Minibinder design against bacterial phosphinothricin acetyltransferase

A cysteine on a β-strand marks this site on phosphinothricin acetyltransferase, with hydrophobic side chains and several acidic residues nearby. The starting design, a 76-residue minibinder, reached it with its C-terminal tail and laid two helices on the surrounding surface. All structures and binding effects here are computed estimates that would need confirming by experiment.

Target sequence: MARITPLNHRDAAVAKHIHTVHALAYAQEALLLNVKAFHPLDRTVEDIQSSTECYLGVLQDETLVGVVGFEPDEEPGQVLITSLVVHPEHQRKGCARALMVELFRMGAKDVFAVCTATANAPALDLYRSLGFTEYRFGTIGPEALPLVKLRRACPNPSIEGTASGRLRPPPAAPHVKR

Starting binder: MISAEDLLGFYFPGDRRELRRLIRRERKTAKNKEARRELERLEREAEDPNADLRELAEELVRIIDKYGLNFYFPIA

The two are predicted to dock like this:
């Protein structure tokens, strides 16, 4: 049965598993997008270990088959989704949706933002079905890869709710001078 | 490598909060002490509501290039 759990990405073995799913899924995405260079593929295990991101994983029979990366805003109420990938052999089983639904449950009062390629129709269909709406378009890099930013508003933006339903930011690194 | 035009055109068209978030992320992950010092200074400059976003973006790109930082922009 599939299980969703936070991942300790600072552990080298966990980071290697995250990297494997990232590498396989982003290689597939690069082919879908018909790009020669796709910078998410440049990320290393060490980059994941040192990241300020948080991660949820979906496990199938104790194997990591999907990952959502997110970065809570240091300002309250906003979360950036930095990656959402499913192992190519485990796609079309609702894993990406399940990861996002669990993330929304953890941050029920948060606004979520995400950026994806405009040619990634499966991702766009998923995000739209989850209540995201496009708000900005652009291109990036020497191949002018078309990108779109999407945002999902908090359905009930109560600022006086309980502590449950808000994502905790990761502990901040000490500032050198403050 | 990302350019100031990419930052201004896509990530930060008039959005000081998103630019500050990127500067802070780079500061938190930079290993070089001089790079962190420059990023900290830039982060403080970005808190000024009158700061020129183009100038801030150009400074961020210069720091990334100067120290060879591994800048990551998320695509999900």
């Amino acid at each position: 049965m599939a299980r969703i759990t936070p991942l300790n990405h600072r552990d080298a073995a966990v980071a290697k598993h995250i990297h494997t799913v990232h590498a396989l899924a982003y290689a597939q995405e690069a082919l879908l997008l018909n790009v020669k260079a796709f910078h998410p593929l440049d990320r290393t295990v060490e980059d994941i270990q040192s990241s300020t991101e948080c991660y949820l994983g979906v496990l199938q029979d104790e194997t990591l088959v999907g990952v959502v990366g997110f970065e809570p805003d240091e300002e309250p109420g906003q979360v950036l989704i930095t990656s959402l990938v499913v192992h190519p052999e485990h796609q079309r089983k609702g894993c990406a949706r399940a990861l996002m639904v669990e993330l929304f449950r953890m941050g029920a009062k948060d606004v979520f933002a995400v950026c994806t390629a405009t040619a990634n129709a499966p991702a766009l269909d998923l995000y739209r079905s989850l209540g995201f709406t496009e708000y900005r378009f652009g291109t990036i890099g020497p191949e002018a890869l078309p990108l779109v930013k999407l945002r999902r508003a908090c359905p009930n933006p109560s600022i006086e709710g309980t502590a449950s339903g808000r994502l905790r930011p990761p502990p901040a690194a000490p500032h050198v001078k403050r | 490598m990302i350019s100031a035009e990419d930052l201004l055109g896509f990530y930060f068209p008039g959005d000081r909060r998103e630019l500050r978030r990127l500067i802070r992320r780079e500061r938190k992950t930079a290993k070089n002490k001089e790079a962190r010092r420059e990023l900290e200074r830039l982060e403080r400059e970005a808190e000024d509501p009158n700061a020129d976003l183009r100038e801030l973006a150009e400074e961020l790109v210069r720091i990334i290039d100067k120290y060879g930082l591994n800048f990551y922009f998320p695509i999900a």

Binder Ala76 paired its backbone with the target's Cys115. The binder's first helix faced target Ile140 and Leu147, and its second presented arginines to target Glu71, Asp73, Glu74 and Glu75. Each mutant was compared with the parent sequence, the best design up to that point.

The first mutant was E18D/R24Y/F73S. Binder Glu18 had bonded to target Tyr135 and Lys149, Arg24 had paired with target Glu74, and Phe73 had rested against target His39 and Ile140. Predicted affinity fell. The shorter Asp18 lost its partners, Tyr24 only grazed Glu74, and Ser73 kept just the backbone hydrogen bond to His39. Any of these losses could have contributed.

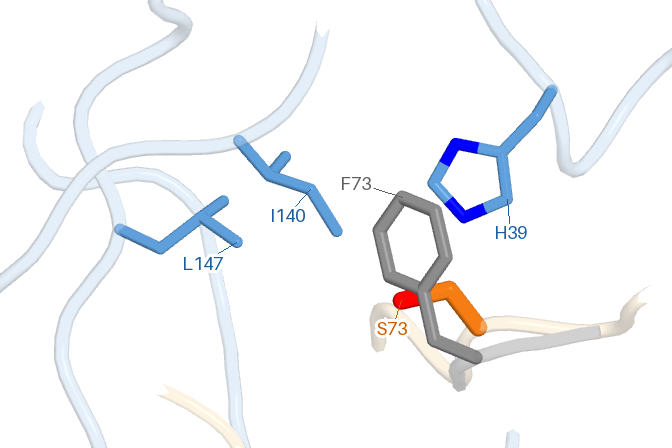
F73S, with the old side chain in gray, the new one in orange and target His39, Ile140 and Leu147 in blue. Throughout, dashed lines are the polar contacts of just the one model drawn; a bond that most other predictions lack is treated as absent in the text.

In S3T/G9Q/R17Y, binder Ser3 and Gly9 had made little or no contact, while Arg17 had formed a salt bridge with target Asp73. Computed binding went up, and this became the parent sequence. Thr3 stayed clear of the target, Gln9 hydrogen-bonded to target Thr139, and Tyr17 bonded to Asp73 and the backbone of target Gln78. The new polar contacts may have helped, though none was tested alone.

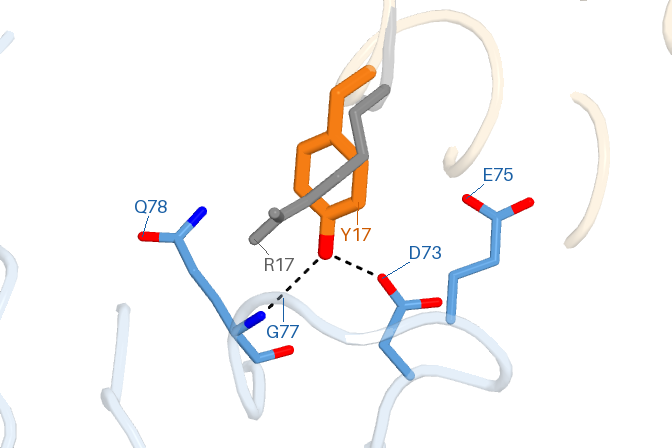
R17Y beside target Asp73, Glu75 and Gln78.

Y17F/R21E removed that tyrosine's hydroxyl and reversed the charge of binder Arg21, which had paired with target Glu71. The result was a fall in predicted affinity. Phe17 made no stable contact, and Glu21 only brushed target Glu74 and Glu75. A carboxylate probably suited this acidic patch poorly.

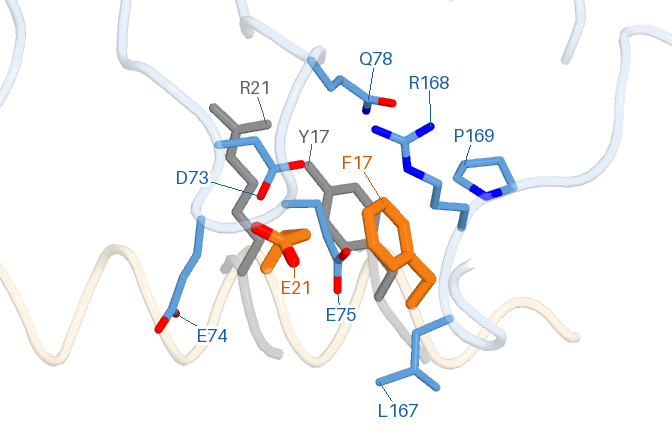
R21E and Y17F near target Asp73, Glu74, Glu75 and Gln78.

T29S trimmed a methyl group from a second-helix residue that had skimmed target Ser50 and Thr52. Computed binding was essentially unchanged, and the parent sequence stayed. Ser29 made no lasting contact, so there seemed to have been little to lose.

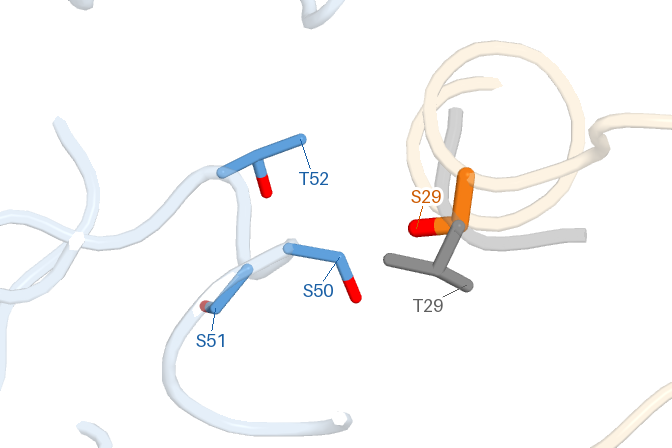
T29S near target Ser50, Ser51 and Thr52.

F10L/R20M/R21S/F73H changed both helices and the tail. Binder Phe10 and Phe73 had shared target Leu147, while Arg20 and Arg21 had paired with target Glu75 and Glu71. Predicted affinity fell. Leu10 still fitted against Leu147, but His73 lost both it and target Cys115, and neutral Met20 and Ser21 gave up the salt bridges. Weaker packing and lost charge pairing were both plausible causes.

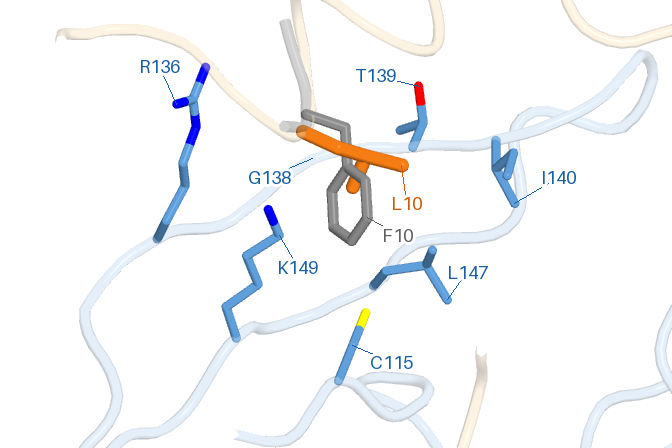
F10L among target Arg136, Gly138, Ile140, Leu147 and Lys149.

F10H/Y17L replaced the binder ring lying on target Gly138, Leu147 and Lys149, along with the tyrosine bonded to target Asp73 and Gln78. Computed binding went down. His10 kept those neighbors and added a hydrogen bond to the backbone of target Thr139, while Leu17 lost contact. Burying a polar ring may have cost more than the bond returned, but Y17L could also have been responsible.

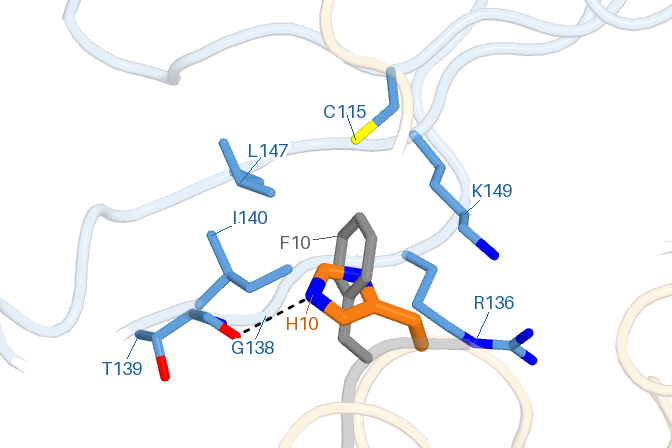
F10H with target Gly138, Thr139, Leu147 and Lys149.

Y72R/P74G altered the tail, where binder Tyr72 had leaned on target Arg43 and both residues had touched target Thr82. Predicted affinity dropped. Arg72 and Gly74 made only glancing contacts. The arginine may have been repelled by Arg43, and glycine probably loosened a tail that proline had stiffened.

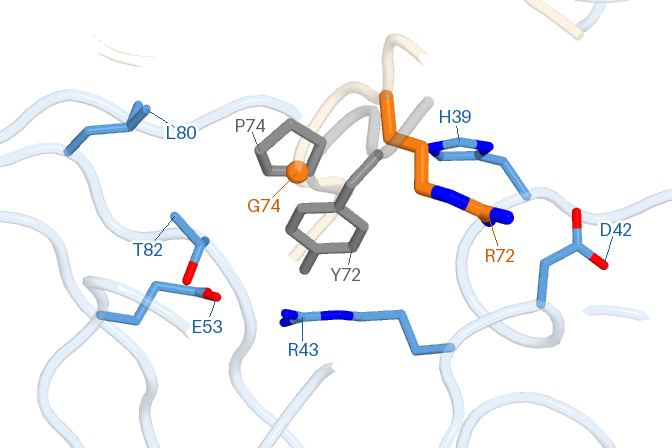
Y72R and P74G near target His39, Asp42, Arg43 and Thr82.

G14D changed a residue in the loop between the binder's first two helices that had no stable target contact. Predicted affinity rose, and the mutation was carried forward. Asp14 made no such contact either, but neighboring Asp15 gained a salt bridge to target Arg136. The effect was probably indirect, through the loop's shape or charge.

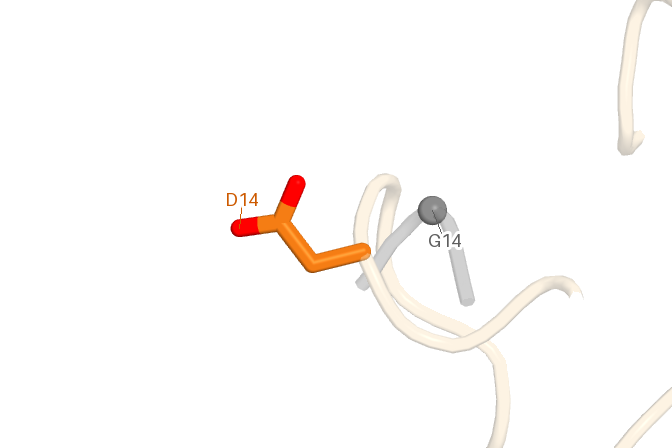
G14D, with no target residue close enough to draw.

R25H replaced a second-helix arginine that had paired with target Glu71. Computed binding went down sharply. His25 scarcely reached Glu71, and binder Tyr17 lost its hold on target Asp73 and Gln78. The shorter, mostly neutral histidine apparently surrendered a salt bridge without finding another partner.

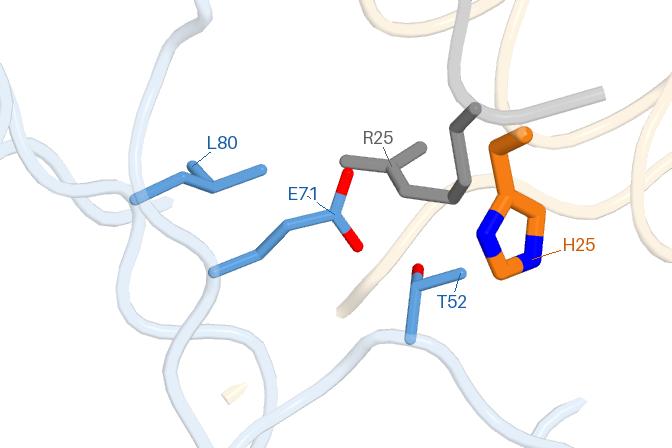
R25H near target Thr52, Glu71 and Leu80.

L19V shortened a second-helix side chain that had no regular contact with the target. Predicted affinity fell. Val19 also stayed off the interface, while binder Asp15 switched from target Arg136 to Arg151. The contacts gave no clear explanation, although valine's low helix propensity may have mattered.

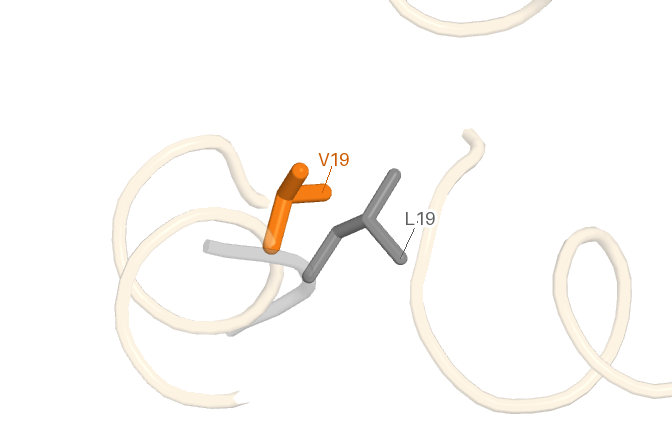
L19V, with no target residue near enough to show.

In K33P/F71P/Y72I/P74T, binder Lys33 had touched target Arg178, Phe71 had made a backbone hydrogen bond to target His39, Tyr72 had met His39, Arg43 and Thr82, and Pro74 had lain on Thr82. Computed binding went down. Neither new proline held a contact, Ile72 kept only Arg43, and Thr74 still met Thr82. Proline lacks a backbone NH and restricts the chain, which may have disturbed the tail or the third helix.

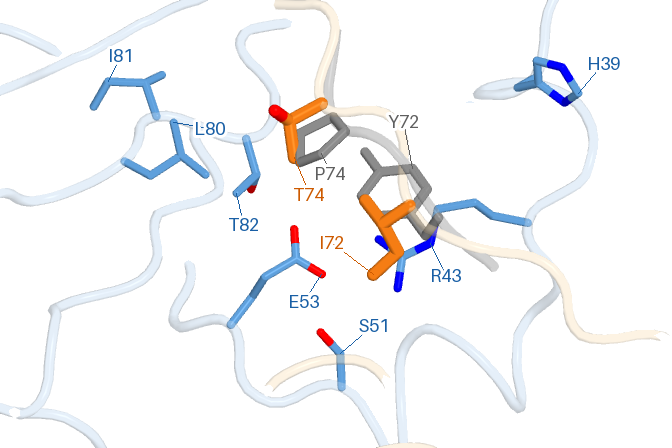
Y72I and P74T near target His39, Arg43 and Thr82.

F12P/R20H/R25E/Y72F came next. Binder Phe12 had rested on target Arg136, Arg20 and Arg25 had paired with target Glu75 and Glu71, and Tyr72 had bonded to the backbone of target Thr82. Predicted affinity rose, giving a new parent sequence. Glu25 formed a salt bridge with target Arg43 and hydrogen bonds to Ser51 and Thr52, despite the like charges of Glu53 and Glu71 nearby. Phe72 lay against target Arg43 and Asp47, Pro12 stayed on Arg136, and His20 lost contact. Binder Arg21 gained target Glu53, while Tyr17 lost its hydrogen bonds. The new network seemed to outweigh the losses, but no single mutation could be credited.

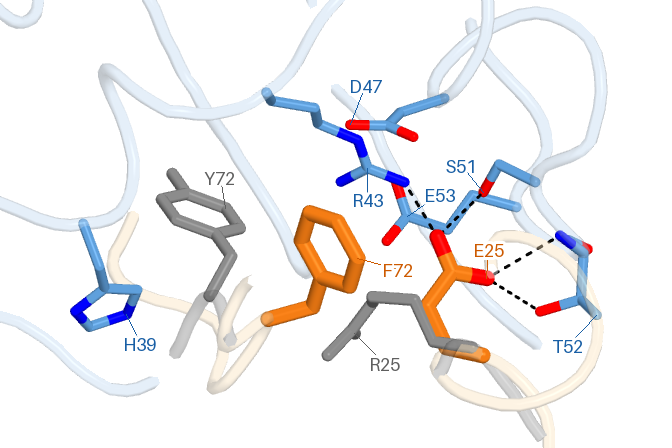
R25E and Y72F with target Arg43, Asp47, Ser51 and Thr52, the old binder laid onto the new pose.

P12E/T29S changed the binder proline on target Arg136 and the threonine that now touched target Asp47. Computed binding went up, and both mutations were kept. Glu12 lay along Arg136 without a salt bridge, Ser29 hydrogen-bonded to Asp47, and binder Phe10 gained contacts with target Arg136 and Ile140. T29S had been neutral earlier, but the pose had since shifted, so either mutation might have helped.

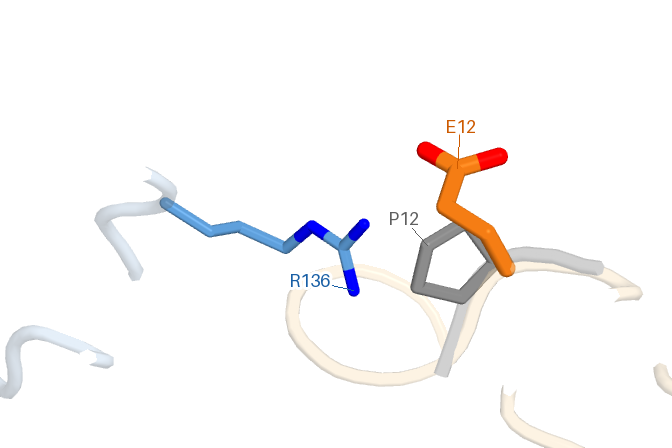
P12E beside target Arg136.

In M1G/Q9N/F10G/F72H, binder Met1 had grazed target Pro142, Gln9 and Phe10 had covered the target strand around Gly138 and Thr139, and Phe72 had rested on target Arg43 and Asp47. Predicted affinity fell steeply. The complex could not be modelled reliably, leaving the new contacts unknown. Loss of the Phe10 ring was a likely contributor, though it was not isolated here.

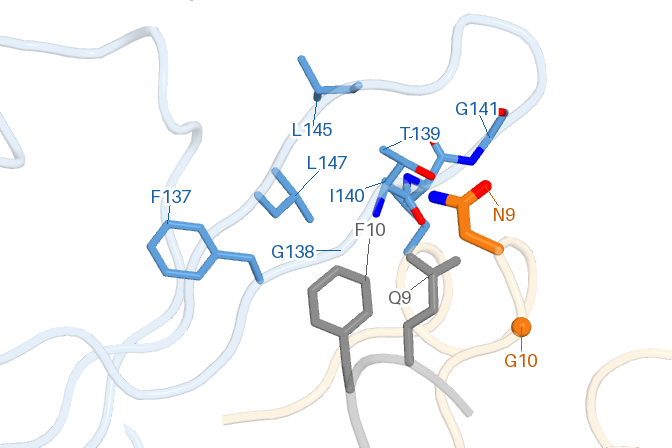
F10G and Q9N near target Gly138, Thr139, Ile140 and Leu147, the mutant laid onto the earlier design's pose.

F10Y added a hydroxyl to the binder ring nestled against target Gly138, Thr139, Ile140, Leu147 and Lys149. Computed binding went down by a large margin. Tyr10 touched target Cys115 and Leu147 but left Gly138 through Ile140, and binder Asp15 lost its salt bridge to target Arg136. The hydroxyl probably did not fit this snug, largely nonpolar spot and displaced the ring.

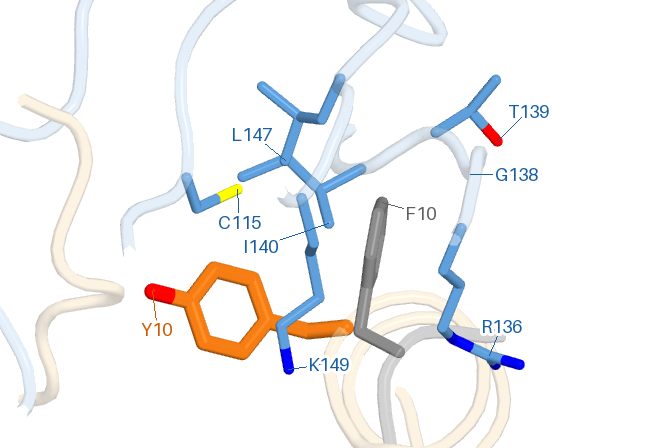
F10Y with target Cys115, Gly138, Ile140 and Leu147.

E12D shortened the binder side chain lying along target Arg136 while keeping its charge. Predicted affinity fell markedly. Asp12 hardly reached Arg136, and binder Asp15, Glu25 and Ser29 lost bonds to target Arg136, Ser51 and Asp47, respectively. Since phenylalanine, proline and glutamate had all lain against the arginine, nonpolar contact seemed to matter more than charge alone.

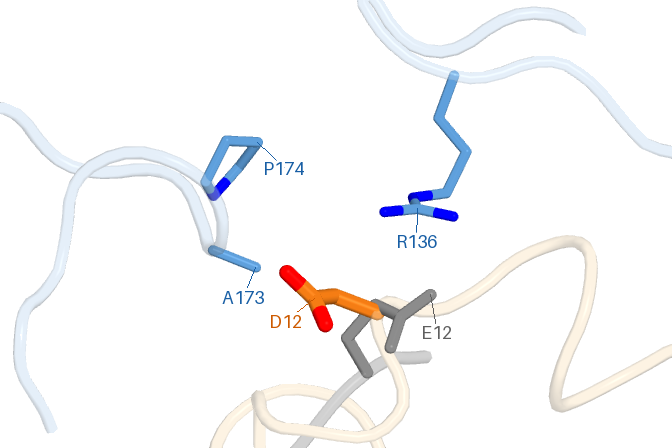
E12D beside target Arg136.

In I2V/R24M/F73Q, binder Ile2 had brushed target Ile140 and Gly141, Arg24 had paired with target Glu71, and Phe73 had sat against target Cys115, Ile140 and Leu147. Computed binding went down substantially. Val2 lost contact, Met24 could not form the salt bridge, and Gln73 lost Leu147. Lost charge pairing and a polar group in a hydrophobic patch may both have counted.

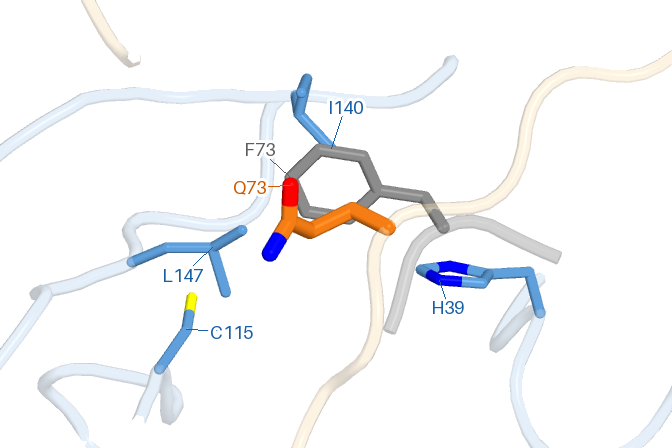
F73Q among target His39, Cys115, Ile140 and Leu147.

The best design was therefore the P12E/T29S mutant, with predicted affinity far above the start. In all, it carried S3T/G9Q/F12E/G14D/R17Y/R20H/R25E/T29S/Y72F.

Final binder: MITAEDLLQFYEPDDRYELHRLIREERKSAKNKEARRELERLEREAEDPNADLRELAEELVRIIDKYGLNFFFPIA

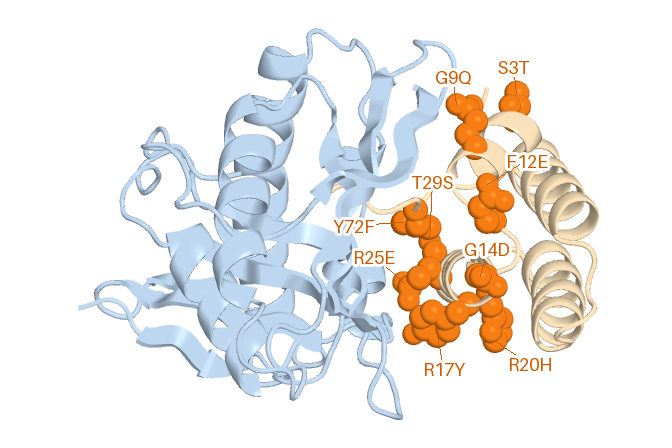
The final complex, with the target in pale blue, the binder in pale orange and side chains that differ from the start as orange spheres.

The predictions favored phenylalanine at binder positions 10 and 73, against target Ile140 and Leu147. Every mutant replacing either had lower computed binding, although only F10Y was tested alone. In the tail, they favored an aromatic ring at 72 beside target Arg43, and proline at 74. Binder Ile75 and Ala76, with backbone bonds to target Tyr26, Cys115, Thr116 and Tyr127, were never varied.

Around this core, the predictions favored charges matched to local partners: binder Asp15 and Glu18 toward target Arg136 and Lys149, Arg21 and Arg24 toward target Glu71, and Glu25 toward target Arg43, Ser51 and Thr52. Position 12 suited a side chain able to lie along Arg136, and the loop benefited from Asp14. They argued against polar or smaller replacements for the core phenylalanines, aspartate at 12, valine at 19 and histidine at 25.